# Antibody Fv substitutions against a zinc-finger domain-containing protein

The target is a zinc-finger domain-containing protein from Eubacteriales: MPDSVRPVCKRCLLADVDVDGLYKKVSELIELMPEDVRADSELYSYRLEICKRCDSLENGICRECGCLVELRAAARKNYCPSVYKFWKSVENVGS

The starting Fv, with its heavy (HC) and light (LC) chains each numbered sequentially: VH: QVQLQESGPGLVKPSETLSLTCTVSGFPIKDSTWHWVRQAPGKGLEWLGVILDEDDTHYNTPFTSRLTISVDTSKNQFSLKLSSVTAADTAVYYCARMDMQVIDHWGQGTLVTVSS VL: EIVLTQSPDFQSVTPKEKVTITCRASQSVKRSLHWYQQKPDQSPKLLIKHATESASGIPSRFSGSGSGTDFTLTINSLEAEDAATYYCQQNHNIPETFGQGTKLEIK

Folding the sequences together gives this model.
Amino acid sequence: MPDSVRPVCKRCLLADVDVDGLYKKVSELIELMPEDVRADSELYSYRLEICKRCDSLENGICRECGCLVELRAAARKNYCPSVYKFWKSVENVGS
Amino acid sequence: QVQLQESGPGLVKPSETLSLTCTVSGFPIKDSTWHWVRQAPGKGLEWLGVILDEDDTHYNTPFTSRLTISVDTSKNQFSLKLSSVTAADTAVYYCARMDMQVIDHWGQGTLVTVSS
Amino acid sequence: EIVLTQSPDFQSVTPKEKVTITCRASQSVKRSLHWYQQKPDQSPKLLIKHATESASGIPSRFSGSGSGTDFTLTINSLEAEDAATYYCQQNHNIPETFGQGTKLEIK
């Protein structure tokens, strides 16, 4: 069987999204996320600073999971897919 | 400000278990990852392992059968157990915090001597 | 396992001179290479992170360069207090590894 280029990232908000209907900018996709699930600006910036320095980052995509880091970092309960888990899951607001 | 302090017996008999605890103050242990590193007298630094959370640890290859690292979030502590020790395990043991992908804080170190 | 080889192992140096310490990795660690200073009977202290970034509170005479497999720590004007052992460390892969150390002494 041919190898897949990349495994589907089940923790990315985009994993199940119809590409034809969704050519929106990353910021617009984040705005579709419920606010109680979405990382606040401080948490989001913290996570992105970590990804920016990470050796697994290529063209905005983390090679550990194949996700856009700007989307994966935006959900509070997501975590860094590295064996180190450089940034960890945080509970949703109101949980 | 983060402070780390190692504690435990300074003398351990051969074949017994070396047990150390690192007490973390000034930072919640659940919000970072924690390392153990050792240094034999007159020698370099040797990475032992890291704990990410209660069920997620990674050990240096020679220690996978003897080393256990664990965390107690309620006490803000993490621990090291090294079984079946020999004189080769005599070293200063350091606990350390990783933040922003780098070990940025070290404990003071505690010497553990393995001797009869 | 990624082996880090430092050079030199030991150097006796005169104050105010420029000192260069190298670290070579057995395979690429990209920018996940960090430098530590350890004075006698003290814990290691972070000097340079991510190959080139100074840690907080580190004197400007310390600088780091390199990426991939070849890295350099430079002390531009050595001071007496810089007598210590210097270690490079990688966390690109588990297990993490340290170089064997470079000991600097003052003449």

All structures and outcomes here come from predictions of the interface and its quality, and none has been tested experimentally.

## Around target Asp55, Tyr84 and Lys85

The first candidate, LC p.Arg31Lys, comes out level with the starting design, which remains the template (the best design so far). This CDR-L1 residue hydrogen-bonds to target Asp55 through its backbone. Lysine keeps both that bond and the positive charge, which probably explains the tie.

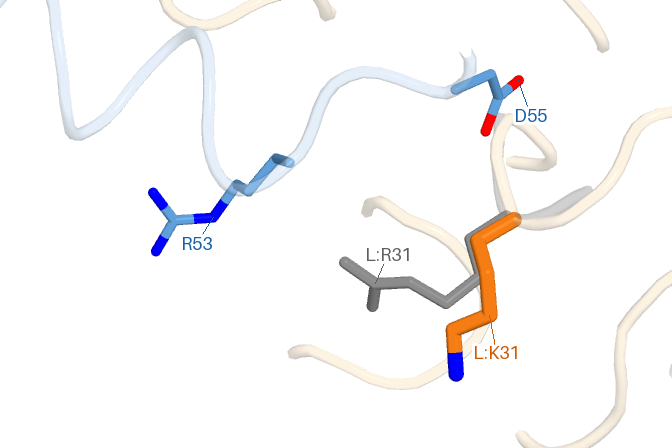
LC p.Arg31Lys beside target Arg53 and Asp55, with the old side chain in gray, the new one in orange and target residues in blue. Dashes in these pictures mark polar contacts in a single prediction; a bond that most other predictions lack is treated as absent in the text.

HC p.His35Ile is disfavored by the calculation. The CDR-H1 histidine only grazes target Tyr84, yet with isoleucine the Fv cannot be placed reliably on the target. So slight a contact does not explain the result, though the histidine may help support the surrounding loops.

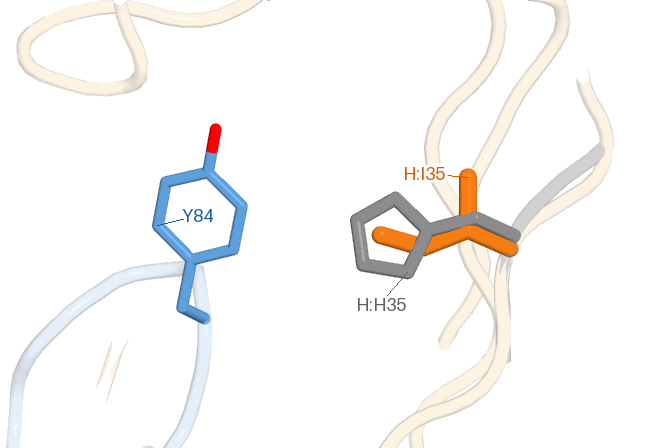
HC p.His35Ile next to target Tyr84.

LC p.His92Lys makes no appreciable difference and is not kept. The CDR-L3 histidine rests against target Asp55 and hydrogen-bonds to it, whereas lysine finds no lasting partner. The salt bridge from HC Asp53 to target Lys85 also goes, as does the contact of HC Met100 with target Tyr46. CDR-L1 also holds Asp55, which may make the histidine dispensable.

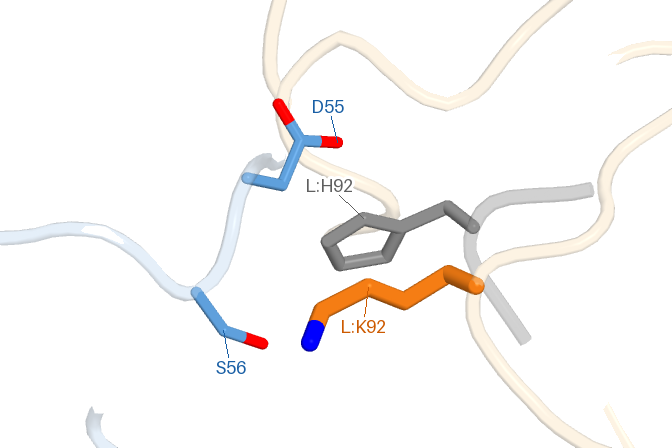
LC p.His92Lys with target Asp55 and Ser56.

The calculation is indifferent to HC p.Asp56Leu + LC p.Lys30Val + LC p.Glu96Ser, so the template stands. HC Leu56 cannot keep the salt bridge to target Lys85, and the short LC Ser96 loses the glutamate's hydrogen bond and packing with target Tyr84. LC Val30 gives up a hydrogen bond to the target Asp55 backbone and lies against target Asp55, Ser56 and Arg63.

The Fv shifts, losing its HC backbone bonds to target Lys88. New salt bridges, from HC Asp53 to target Lys88 and from HC Asp99 to target Arg53, plausibly offset the losses.

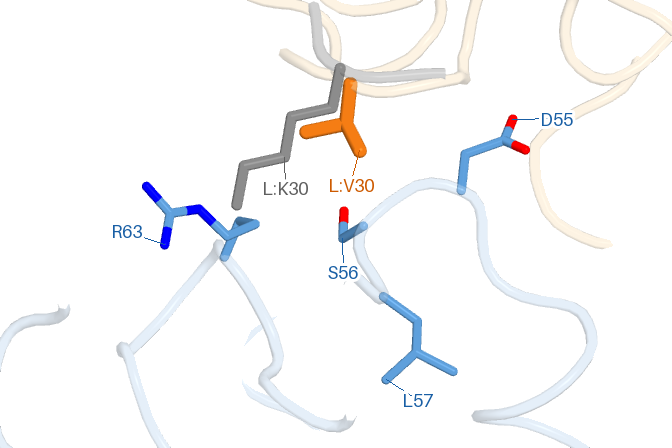
LC p.Lys30Val among target Asp55, Ser56, Leu57 and Arg63, with the old binder laid onto the new pose.

## CDR-H3 and the surface around target Ile50

HC p.Gln101Met is favored by the calculation and becomes the template. The glutamine hydrogen-bonds to the backbone of target Ile50 while lying against target Ile50, Cys54 and Phe86. Methionine gives up the bond, keeps those neighbors and also reaches target Arg53. The site is largely nonpolar, so a flexible hydrophobic side chain probably suits it better than an amide, which is costly to remove from water.

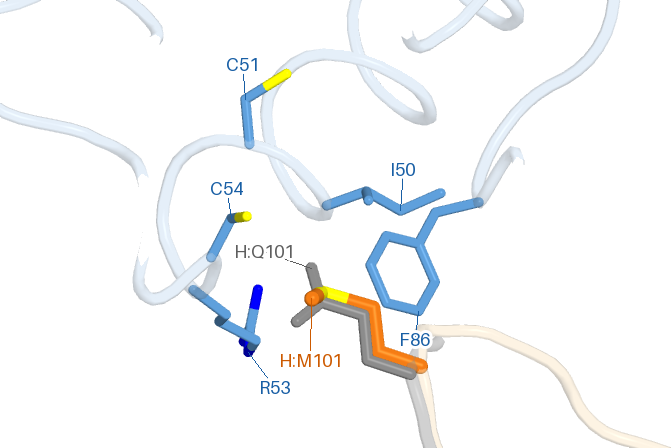
HC p.Gln101Met among target Ile50, Cys51, Arg53, Cys54 and Phe86.

## The target loop from Val83 to Lys88 and the helix at Arg53

HC p.Leu52Asp + HC p.His58Gln + LC p.Ser32Tyr is strongly disfavored. HC Leu52, in CDR-H2, covers target Tyr84 and Lys85, and aspartate exchanges that packing for a salt bridge to target Lys88. HC Gln58 bonds to the backbone of target Val83, which the histidine only brushes. LC Tyr32 engages target Glu64 in place of the serine's hydrogen bond to target Asp55.

The pose moves, and HC Asp53 and Asp56 lose their salt bridges to target Lys85. The new polar contacts apparently fail to repay these losses, but no single substitution can be blamed.

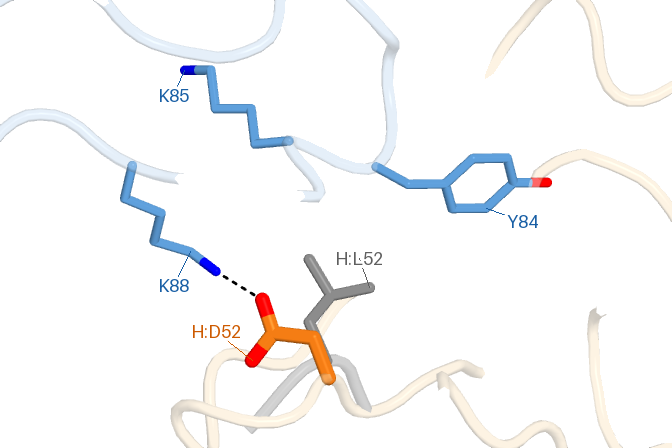
HC p.Leu52Asp with target Tyr84, Lys85 and Lys88, the old binder superimposed on the new pose.

With HC p.Asp53Lys + HC p.Met101Val + LC p.Glu53Ser, the candidate is disfavored by the calculation. Reversing the charge at HC 53 removes the salt bridge to target Lys85 and, in a different pose, leaves the lysine near the similarly charged target Arg53. The short HC Val101 retains only target Phe86 from the methionine's site. LC Ser53 loses the glutamate's salt bridge and packing with target Arg53. Any of these could contribute.

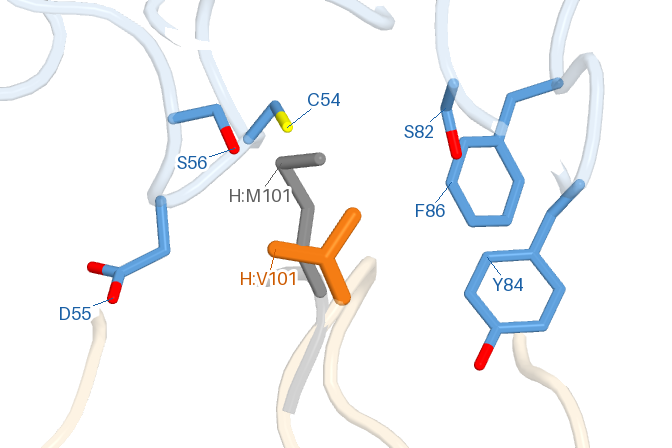
HC p.Met101Val with target Cys54, Asp55, Tyr84 and Phe86, the old binder overlaid on the new pose.

HC p.Lys30Val + HC p.Leu52Gly + HC p.Met100Leu is also disfavored. HC Val30 makes a backbone bond to target Lys88, which the lysine hardly reaches in this template. HC Gly52 keeps its own backbone bond there but has no side chain to cover target Tyr84 and Lys85. On the target helix, HC Met100 spans Tyr46, Glu49 and Ile50, while leucine meets only Ile50. Lost packing is a plausible cause, even though HC Thr33, His35 and Val50 gain contacts with target Tyr84.

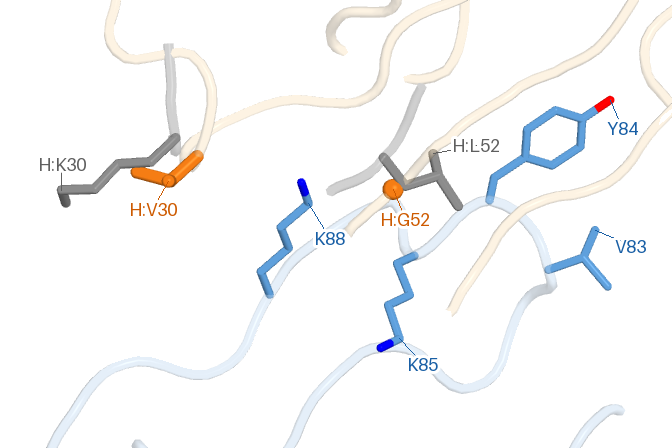
HC p.Leu52Gly + HC p.Lys30Val near target Val83, Tyr84, Lys85 and Lys88.

For HC p.Lys30Gln + HC p.Thr33Trp + LC p.Glu53Tyr, the calculation is strongly unfavorable. In the template, HC Lys30 and Thr33 only skim the target loop, while LC Glu53 pairs with target Arg53. No dependable pose emerges for the candidate, so its contacts cannot be read. Crowding by tryptophan and loss of the salt bridge are both possible reasons.

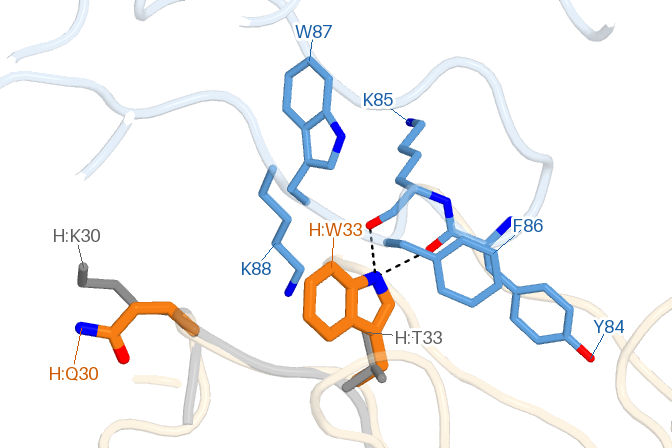
HC p.Thr33Trp + HC p.Lys30Gln with target Tyr84 through Lys88.

HC p.Thr33Asn + HC p.Leu52Ile + LC p.Asn93Ser is favored by the calculation, and all three substitutions enter the template. HC Asn33 turns a marginal contact into hydrogen bonds with target Lys88 and the target Tyr84 backbone, as suits an amide that can both donate and accept. HC Ile52 preserves the leucine's contacts. LC Ser93 drops a faint contact with target Tyr84, and LC Ile94 leaves target Val83. The asparagine's bonds are the most visible gain, but its contribution is not isolated.

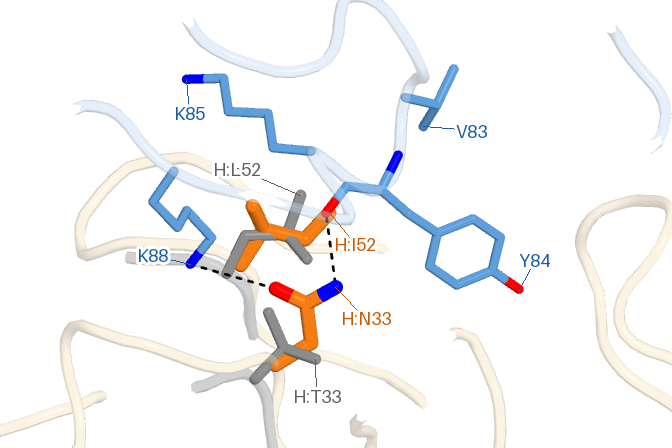
HC p.Leu52Ile + HC p.Thr33Asn beside target Val83, Tyr84, Lys85 and Lys88.

On this template, HC p.Ser32Tyr + HC p.Asn33Asp + LC p.Asn91Pro is heavily disfavored. HC Tyr32 retains the backbone bond to target Lys88. HC Asp33 forms a salt bridge with that lysine but, lacking a side-chain donor, loses the bond to the target Tyr84 backbone. LC Pro91 engages Tyr84 more closely than the asparagine does.

CDR-H3 contacts also change: HC Met98 leaves target Phe86, and HC Asp99 and Met100 leave target Tyr46. These losses may outweigh the gains.

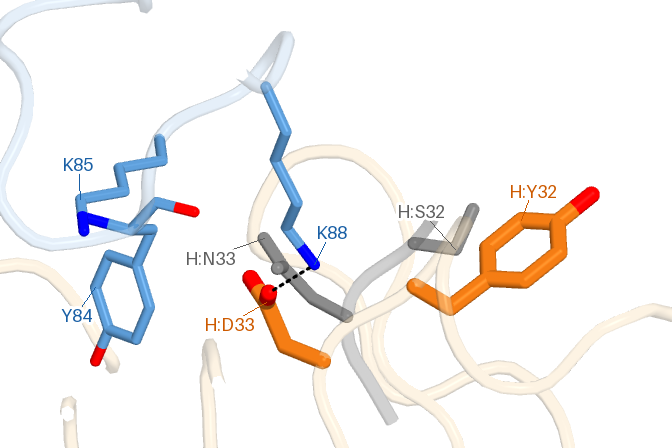
HC p.Asn33Asp + HC p.Ser32Tyr with target Tyr84, Lys85 and Lys88.

Taken alone, HC p.Ile52Phe is disfavored by the calculation. The ring settles on target Val83 and Tyr84 instead of Tyr84 and Lys85. The backbone bond to target Lys88 survives, but HC Asn33 loses its bond to that lysine, and LC Arg31 lets go of target Lys52 and Arg53. Phenylalanine seems too bulky to fit without disturbing other contacts.

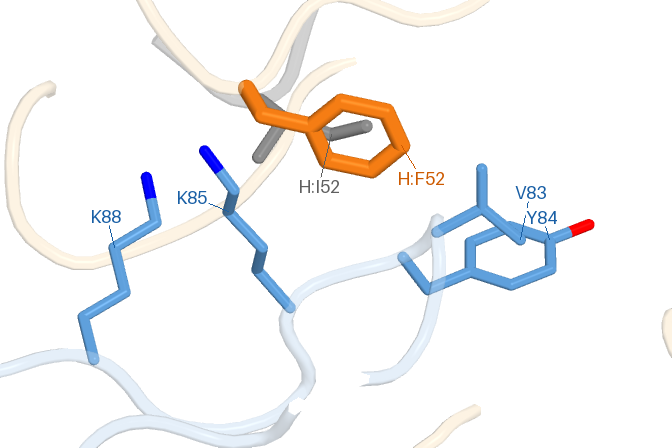
HC p.Ile52Phe against target Val83, Tyr84, Lys85 and Lys88.

HC p.Ile52Val is neither favored nor disfavored, and isoleucine stays. Valine reproduces the packing against target Tyr84 and Lys85 and the backbone bond to target Lys88, although LC Arg31 slips off target Arg53. Together with the leucine and phenylalanine results, this suggests that a modest aliphatic side chain is enough here.

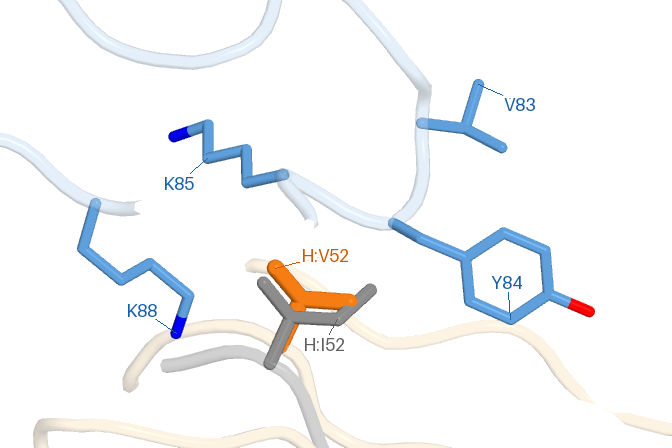
HC p.Ile52Val against target Val83, Tyr84, Lys85 and Lys88.

## CDR-L1 at target Asp55, and the HC loops at target Tyr84

LC p.Arg31Lys, now made on the current template, again leaves the calculation unmoved and is not adopted. Here the arginine also bonds to the target Lys52 backbone and leans on target Arg53. Lysine keeps only the backbone bond to target Asp55, so those extra contacts appear to add little.

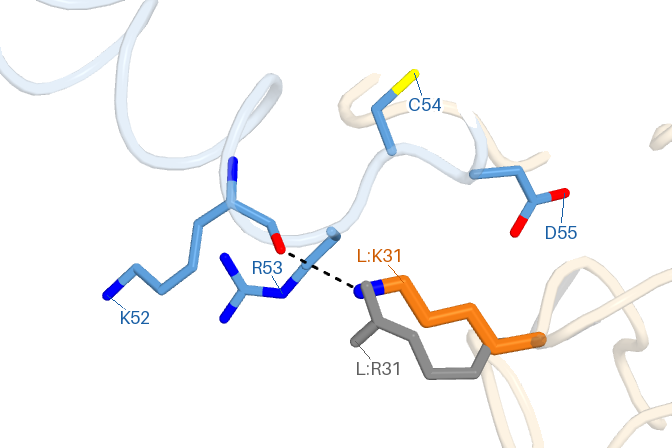
LC p.Arg31Lys alongside target Lys52, Arg53, Cys54 and Asp55.

HC p.Asp31Gly + LC p.Lys30Arg + LC p.Arg31Gly is disfavored. HC Gly31 loses a glancing contact with target Lys88. LC Arg30 still holds target Asp55 and adds a salt bridge to target Glu58, but it comes close to the positive target Lys10 and Arg63. LC Gly31 keeps just the backbone bond to Asp55. Since lysine does the same without penalty, charge repulsion or loops loosened by glycine are likelier explanations than the missing LC Arg31 contacts.

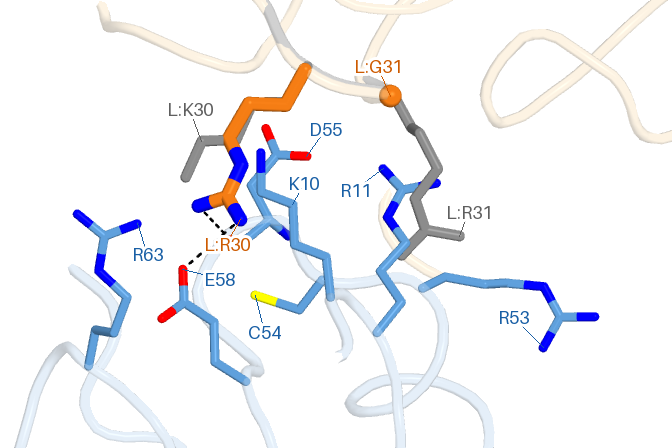
LC p.Lys30Arg + LC p.Arg31Gly with target Lys10, Arg53, Asp55, Glu58 and Arg63.

HC p.Asn33Arg + HC p.Val50Phe + LC p.Val29Arg ties with the template, which is retained. HC Arg33 bonds to the backbone of target Tyr84 and Lys85 and lies against target Phe86, but places a positive charge near target Lys88. Marginal contacts become closer ones as HC Phe50 meets target Tyr84 and LC Arg29 forms a salt bridge with target Asp55.

Meanwhile, HC Ser32 and Ile52 lose their backbone bonds to target Lys88, and HC Asp53 parts from target Lys85. Gains and losses seem to cancel.

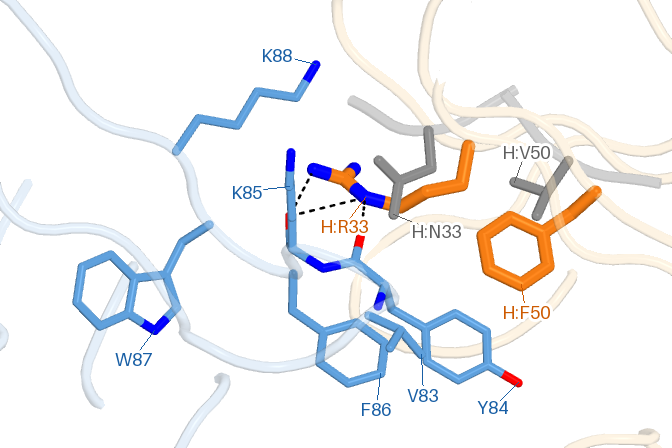
HC p.Asn33Arg + HC p.Val50Phe along target Val83 through Lys88.

## The interface as a whole

The best design carries HC p.Thr33Asn + HC p.Leu52Ile + HC p.Gln101Met + LC p.Asn93Ser. The calculation strongly favors it over the start, and its interface is predicted with moderate confidence.

Its sequence: VH: QVQLQESGPGLVKPSETLSLTCTVSGFPIKDSNWHWVRQAPGKGLEWLGVIIDEDDTHYNTPFTSRLTISVDTSKNQFSLKLSSVTAADTAVYYCARMDMMVIDHWGQGTLVTVSS VL: EIVLTQSPDFQSVTPKEKVTITCRASQSVKRSLHWYQQKPDQSPKLLIKHATESASGIPSRFSGSGSGTDFTLTINSLEAEDAATYYCQQNHSIPETFGQGTKLEIK

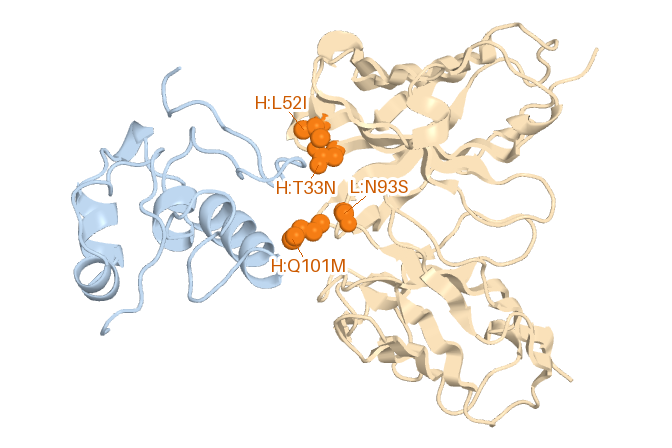
The final complex, with the target in pale blue, the binder in pale orange and side chains that differ from the start as orange spheres.

The predictions favor a hydrophobic center, with HC Met98, Met100 and Met101 covering target Tyr46, Ile50, Cys54, Tyr84 and Phe86. The clearest single preference is for long, nonpolar methionine over glutamine at HC 101. Along the target's Tyr84 to Lys88 stretch, they favor isoleucine or valine at HC 52 and, less certainly, a hydrogen-bond donor such as asparagine at HC 33.

Around that center, the favored design pairs acidic HC Asp53 and LC Glu53 with target Lys85 and Arg53, respectively. HC Asp99 hydrogen-bonds to target Tyr46, and LC Glu96 to target Tyr84. Polar LC residues 30 to 32 and 92 surround target Asp55, with lysine tolerated at LC 31 or 92.

The predictions argue against isoleucine at HC 35 and phenylalanine at HC 52. On the weaker evidence of combined substitutions, they also discourage shortening HC Met100 or Met101, glycine or aspartate at HC 52, tryptophan or aspartate at HC 33, and removing the acid at LC 53. A new salt bridge does not reliably improve the predicted interface when existing packing or hydrogen bonds are lost along the way.